Interface mutations in a minibinder against a PemK family protein

The surface covered by this 63-residue minibinder lay on a PemK family protein from Halobacteria. It comprised a helix bearing leucine and phenylalanine, strands presenting valine and threonine, and several adjoining loops. The binder met it with two helices and an N-terminal loop. All structures and outcomes described here were predicted by computation rather than measured at the bench.

Target sequence: MSFPEHGDLIHVDFTPSNDSEPGEFEDPHPAVVVQYTKSDDRAVVVAPVSSRDKQSRSREVRLPGTVDGLDSDSVAILNLITTVSFEGRVRPKGDDSGSWRLGKVPPRKMEEIQEKLELLFRI

Starting binder sequence: QLSPLEIAAILIRQYRRQKEQGEVSELNRQNARQAERDLRENPDATPEQRELGREARRELRRQ

The two are predicted to dock like this:
């Protein structure tokens, strides 16, 4: 079984481990892999992808619905980047696909994501 | 390309921004703990990153 790579669009379960806590995403969502961690070689850092954007263009990068693995125009939400365990949170999508790898974000969009992360967080 | 250590710094800054706004999610606390560990245990961390990690560790300890 392979491991997520930089730029992969993957299927992630964001449900909180503690059932008493509210979660920001109730169902598995697409997420784009933006980096790895140094201290956990089984985890990746992802930005969640949602078709329900908040109209905050400074914190989001638009992904057109033509990106493999997306059903509609979506946004990568950069102020919600998070670390997820591969075995713990990365899930196959549906019974039909059986795959956790949904597609690949185009390099131009990955460059845009990197540039916007630098703007948001370097200051 | 942002390095893993630069991403760790971003996760800490995201945690601190939420804390200043009066509410930190458990996910962002966990991200900051992992990120602080990345900065502390990696010899390639810059002095600025090490200081950011030390500050984050103190703040996380009081949560």
């Amino acid at each position: 079984m392979s491991f997520p790579e930089h730029g992969d669009l993957i299927h992630v379960d964001f449900t909180p481990s503690n059932d008493s806590e509210p979660g920001e995403f109730e169902d598995p969502h697409p997420a784009v892999v933006v980096q790895y961690t140094k201290s956990d070689d089984r985890a990746v850092v992802v930005a969640p992808v949602s078709s329900r954007d908040k109209q905050s263009r400074s914190r989001e990068v638009r992904l057109p619905g033509t990106v493999d693995g997306l059903d509609s125009d979506s946004v990568a939400i950069l102020n919600l980047i998070t670390t997820v365990s591969f075995e713990g949170r990365v899930r196959p999508k549906g019974d039909d696909s059986g795959s956790w790898r949904l597609g690949k974000v185009p390099p131009r969009k990955m460059e845009e994501i990197q540039e916007k992360l630098e703007l948001l967080f370097r200051i | 390309q942002l390095s893993p250590l630069e991403i760790a710094a971003i996760l800490i800054r995201q945690y601190r921004r939420q804390k200043e706004q009066g509410e930190v999610s458990e996910l962002n606390r966990q991200n900051a703990r992992q990120a602080e560990r990345d900065l502390r245990e990696n010899p390639d961390a810059t002095p600025e990153q090490r200081e950011l990690g030390r500050e984050a560790r103190r703040e996380l300890r009081r949560q």

Each design was made from, and compared with, the reference, meaning the best design up to that point. Mutations always belonged to the binder.

1. With arginine in place of Leu11, the design ranked worse than the starting reference. The leucine, on the first helix, had rested against target Ile81, whereas the mutant could not be placed on the target with confidence. A long, charged side chain probably suited this nonpolar contact poorly.

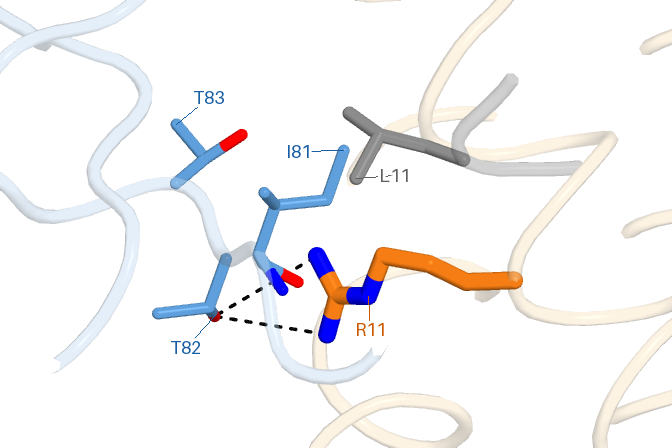
Arginine in place of Leu11, with the old side chain gray, the new one orange, and target Ile81, Thr82 and Thr83 blue. The close-ups each come from a single predicted structure, whose polar contacts are dashed; the description keeps to bonds found in a majority of the models.

2. Serine in place of Asn31 ranked far better and was carried forward. On the second helix, the asparagine had packed against target Thr82 and hydrogen-bonded to it and to the backbone of Thr83. Serine kept that backbone bond but turned its other contacts to Thr83 itself. Binder Leu11 also gained packing on target Val45 and Thr82, and binder Gln14 bonded to the backbone of target Asn79. The smaller side chain may have let both helices settle more closely.

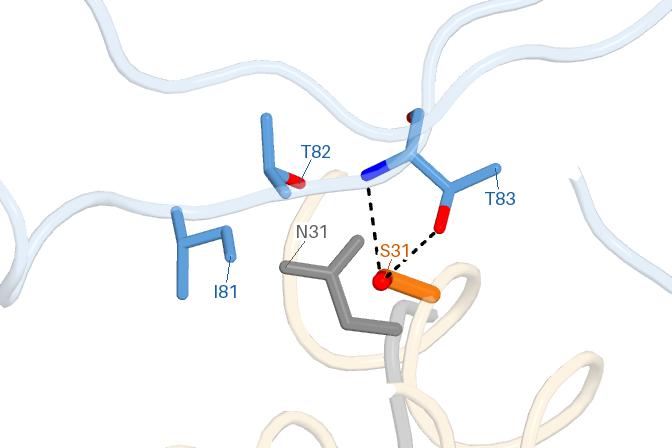
Serine in place of Asn31, beside target Ile81, Thr82 and Thr83.

3. Alanine in place of Asn28, together with leucine in place of Ser31, ranked far worse. In the reference, these second-helix residues hydrogen-bonded to target Thr82 and Thr83, respectively. Neither new side chain could form such bonds, and no reliable arrangement of the complex emerged. Crowding by leucine was a plausible cause, although the mutations were not tested separately.

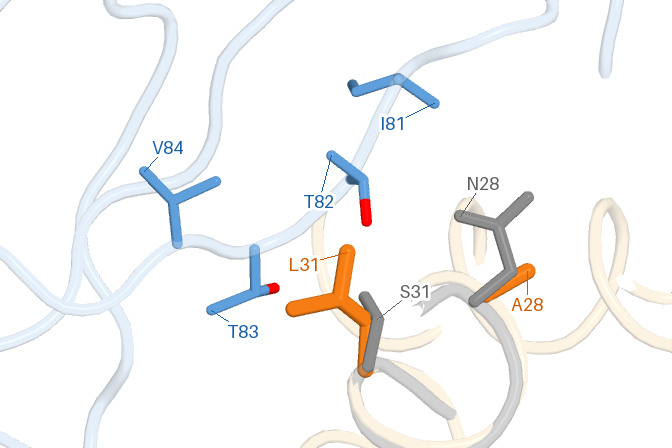
Alanine in place of Asn28 and leucine in place of Ser31, laid onto the reference pose beside target Ile81 to Val84.

4. The design with tyrosine in place of Leu2 ranked far worse. From the N-terminal loop, leucine had lain against target Gln114, Leu117, Glu118 and Ile123 while its backbone bonded to target Gln35. With tyrosine, the binder's position became uncertain, suggesting that the site could not accommodate a larger, rigid ring with a polar tip.

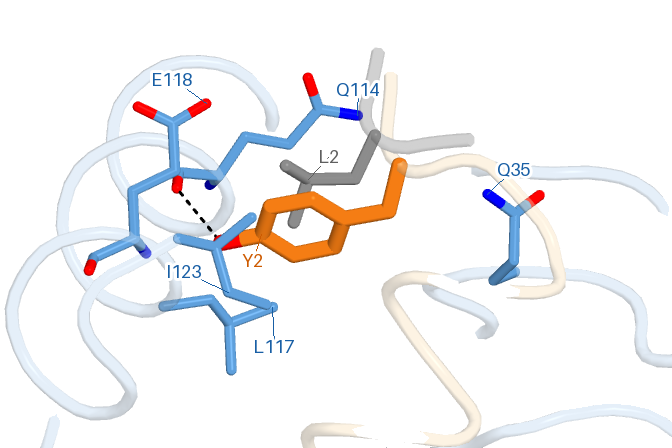
Tyrosine in place of Leu2, with target Gln35, Gln114, Leu117, Glu118 and Ile123.

5. Phenylalanine in place of Arg13 and glycine in place of Arg17 together ranked far worse. Both first-helix arginines had bonded to the target backbone, Arg13 at Phe121 and Arg122, and Arg17 at Leu120. Arg17 had also packed against target Phe121. The new phenylalanine only grazed target Phe121 and Ile123, and glycine made no lasting contact. Glycine may also have loosened the helix, but the loss could not be assigned to either mutation alone.

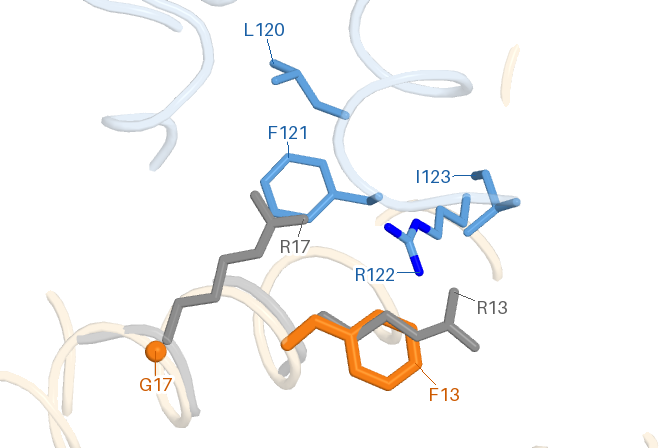
Phenylalanine in place of Arg13 and glycine in place of Arg17, near target Leu120 to Ile123.

6. Methionine in place of Arg17 left the ranking essentially unchanged, and arginine was retained. Methionine preserved the packing on target Phe121, while both the bond to the backbone of target Leu120 and the like-charge encounter with target Arg122 disappeared. Either those effects offset each other, or packing was the main contribution of this position.

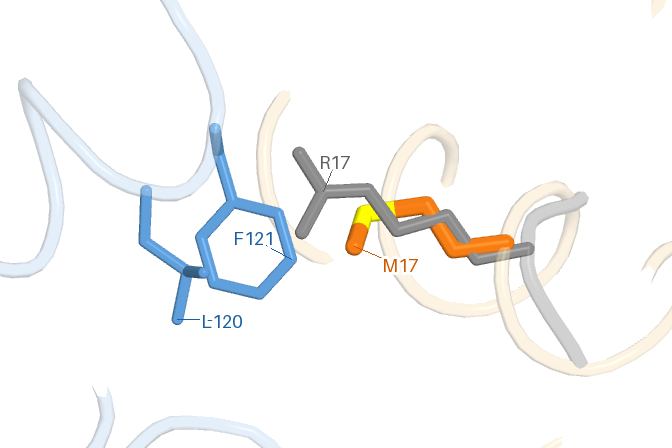
Methionine in place of Arg17, beside target Leu120 and Phe121.

7. Glutamine in place of Asn28 ranked better and entered the reference. The asparagine's hydrogen bond to target Thr82 was lost, and the longer glutamine found no consistent partner, so its own contacts did not explain the gain. Adjustments elsewhere may have contributed: binder Ser31 exchanged a bond to target Thr83 for one to Thr82, binder Ile10 reached target Leu117, and the backbone of binder Leu2 bonded to target Gln114.

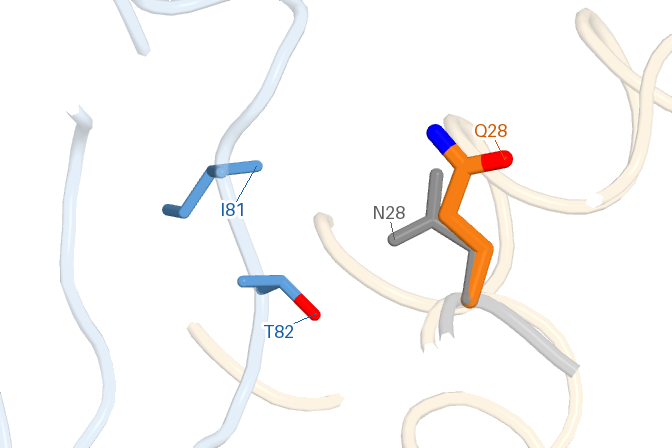
Glutamine in place of Asn28, with target Ile81 and Thr82.

8. With tyrosine in place of Gln34, the design ranked about level with the reference, which stayed as it was. Tyrosine maintained this second-helix position's hydrogen bond to target Asp40 and added packing against target Asp40, Ala43 and Thr83. The ring apparently had room, though its benefit may have been offset as binder Ile10 lost contact with target Ile81.

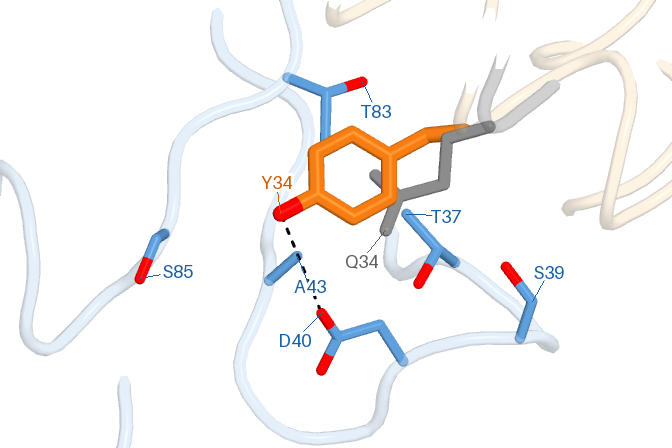
Tyrosine in place of Gln34, with target Ser39, Asp40, Ala43 and Thr83.

9. Glutamine in place of Leu5 ranked worse. This first-helix leucine had only brushed target Lys38, and glutamine made no persistent contact, leaving little local explanation. The effect may have been indirect, since the backbone of binder Leu2 lost its bond to target Gln114.

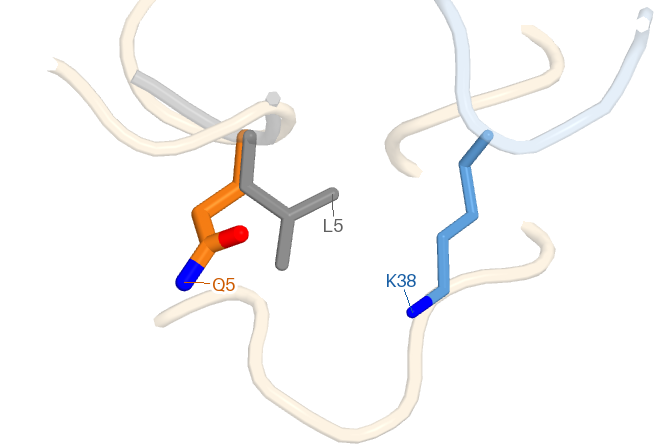
Glutamine in place of Leu5, near target Lys38.

10. Proline in place of Leu11 produced a far worse ranking. Leucine had fitted against target Val45, Ile81 and Thr82, of which proline reached only Ile81. The binder shifted, and its N-terminal loop lost contacts with target His6 and Gln114. Lacking the amide hydrogen needed for helical bonding, proline probably distorted the first helix as well as reducing its packing.

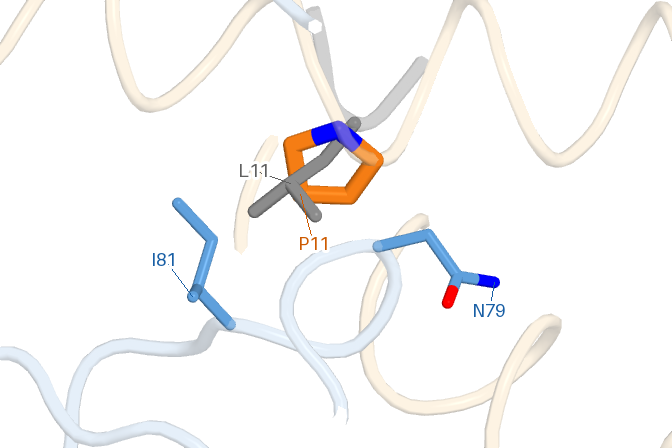
Proline in place of Leu11, with the old binder laid onto the new pose beside target Asn79 and Ile81.

11. A design combining alanine in place of Arg17 with valine in place of Asp38 ranked far worse. Arginine had engaged target Leu120 and Phe121, while the second-helix aspartate had bonded to the target backbone at Lys38 and Ser39 and to the Ser39 side chain. Neither replacement held any steady contact. Alanine was presumably too short and valine lacked hydrogen-bonding groups on its side chain, but their shares of the loss remained unresolved.

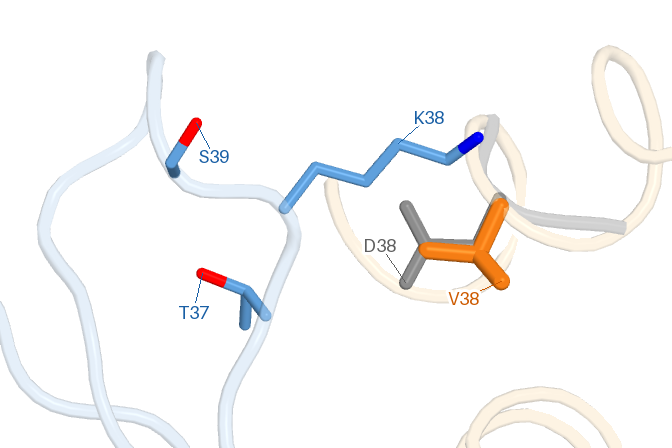
Valine in place of Asp38, beside target Thr37, Lys38 and Ser39.

12. Lysine in place of Gln1, paired with phenylalanine in place of Ile7, ranked worse. At the N-terminus, lysine reproduced the contacts with target His6 and Gln114. On the first helix, phenylalanine kept the packing on target Gln35 and Val45 and extended it to target Val34, Ile81 and Leu117. Broader contact thus did not ensure a better ranking, and either the bulkier ring or the added charge could have been responsible.

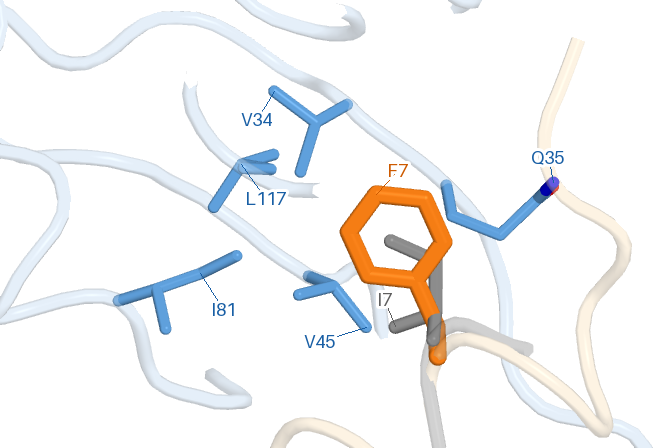
Phenylalanine in place of Ile7, among target Val34, Gln35, Val45, Ile81 and Leu117.

13. The ranking was worse with serine in place of Gln34. Glutamine had hydrogen-bonded to target Asp40, whereas serine made only glancing contact with target Thr37 and Ser39. Since tyrosine had kept both the bond and the ranking, this position appeared to need a side chain long enough to reach the aspartate.

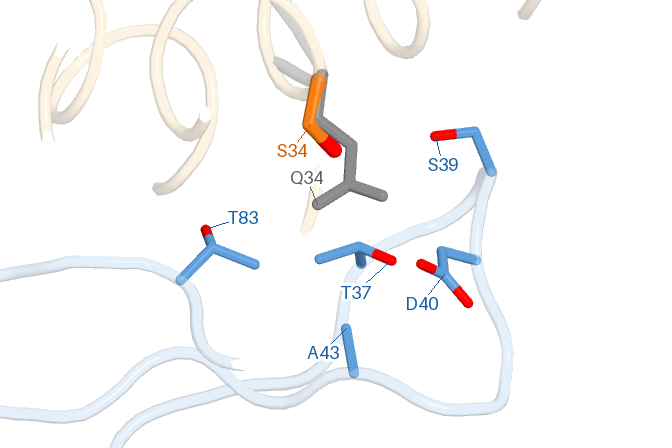
Serine in place of Gln34, with target Thr37, Ser39 and Asp40.

14. Phenylalanine in place of Gln14 ranked worse. From the first helix, glutamine had bonded to the backbone of target Asn79 and leaned on target Phe121. The ring packed against Asn79 alone, and binder Ile10 and Leu11 lost contact with target Ile81 and Thr82, respectively. Its bulk may have disturbed the seating of the helix.

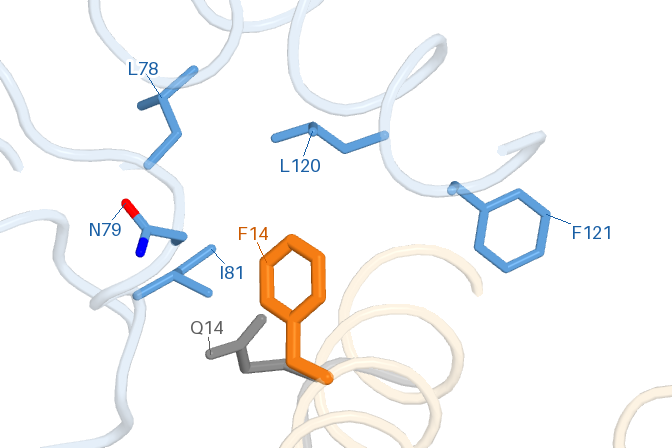
Phenylalanine in place of Gln14, near target Asn79, Ile81 and Phe121.

15. Histidine in place of Gln18 made no appreciable difference to the ranking and was not kept. The first-helix glutamine had scarcely reached target Asn79, while histidine bonded to its backbone. Binder Gln14 meanwhile gave up that partner for the backbone of target Leu80 and Ile81. The hydrogen bonds seemed to have been rearranged without net benefit.

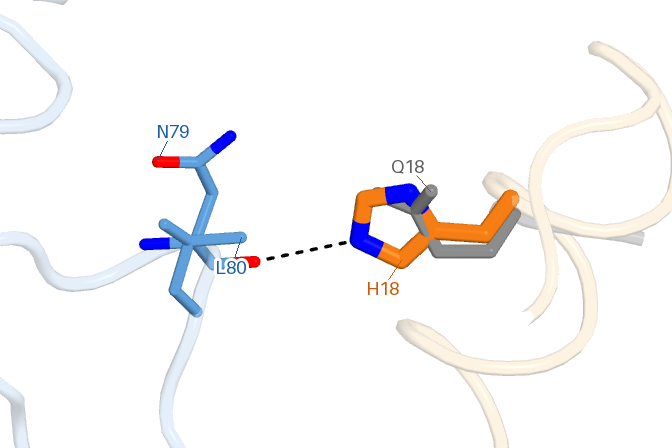
Histidine in place of Gln18, beside target Asn79 and Leu80.

16. Valine in place of Gln14, together with tyrosine in place of Gln34, ranked better, and both were kept. Valine lost the bond to target Asn79 but, unlike phenylalanine, still packed against target Phe121. Tyrosine retained the bond to target Asp40, lay against target Ser39, Asp40 and Thr83, and bonded to Ser39 through its own backbone. Binder Gln28 gained a bond to the backbone of target Ile81, and binder Asp38 one to target Thr37. Because tyrosine alone had been neutral, the gain probably depended on the compact valine, by itself or in concert with the ring.

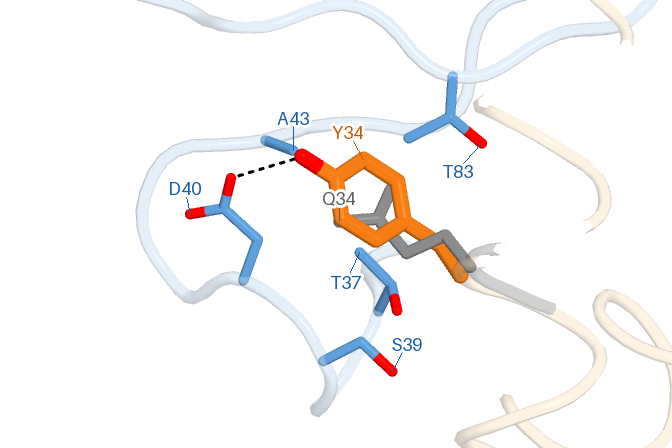
Tyrosine in place of Gln34, with target Thr37, Ser39, Asp40 and Thr83.

Design 16 was the best overall, carrying Val14, Gln28, Ser31 and Tyr34. It ranked far better than the starting binder, and its interface was predicted with confidence.

Final binder sequence: QLSPLEIAAILIRVYRRQKEQGEVSELQRQSARYAERDLRENPDATPEQRELGREARRELRRQ

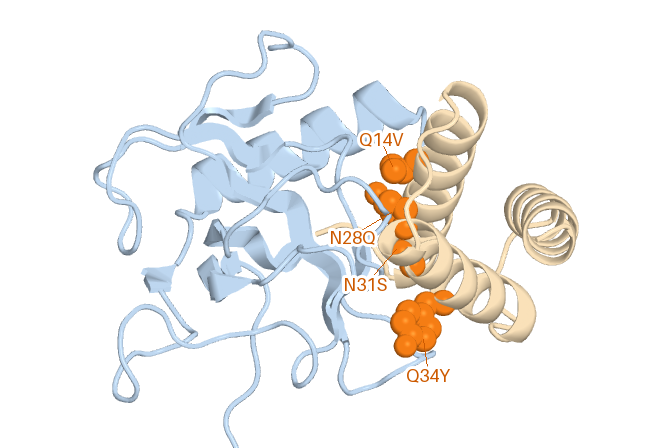
The whole final complex, with the target pale blue, the binder pale orange, and side chains that differ from the start as orange spheres.

Along the binder's N-terminal loop and first helix, the predictions favored aliphatic side chains of moderate size. Leu2, Ile7, Ile10, Leu11 and Val14 together covered target Val45, Ile81, Leu117, Phe121 and Ile123. Binder position 17 suited a side chain long enough to reach target Phe121, whether arginine or methionine, and leucine was preferred to glutamine at position 5 despite its marginal contact.

Along the second helix, the predictions favored hydrogen-bonding side chains of matched length: glutamine at 28 near the backbone of target Ile81, a small serine at 31 against target Thr83, tyrosine or glutamine at 34 reaching target Asp40, and aspartate at 38 against the target loop from Thr37 to Ser39. They disfavored aromatic rings at binder positions 2 and 14, arginine or proline at 11, and a short side chain at 34. On the weaker evidence of paired mutations, they also disfavored phenylalanine at 7 or 13, very small residues at 17, and nonpolar replacements at 28, 31 and 38.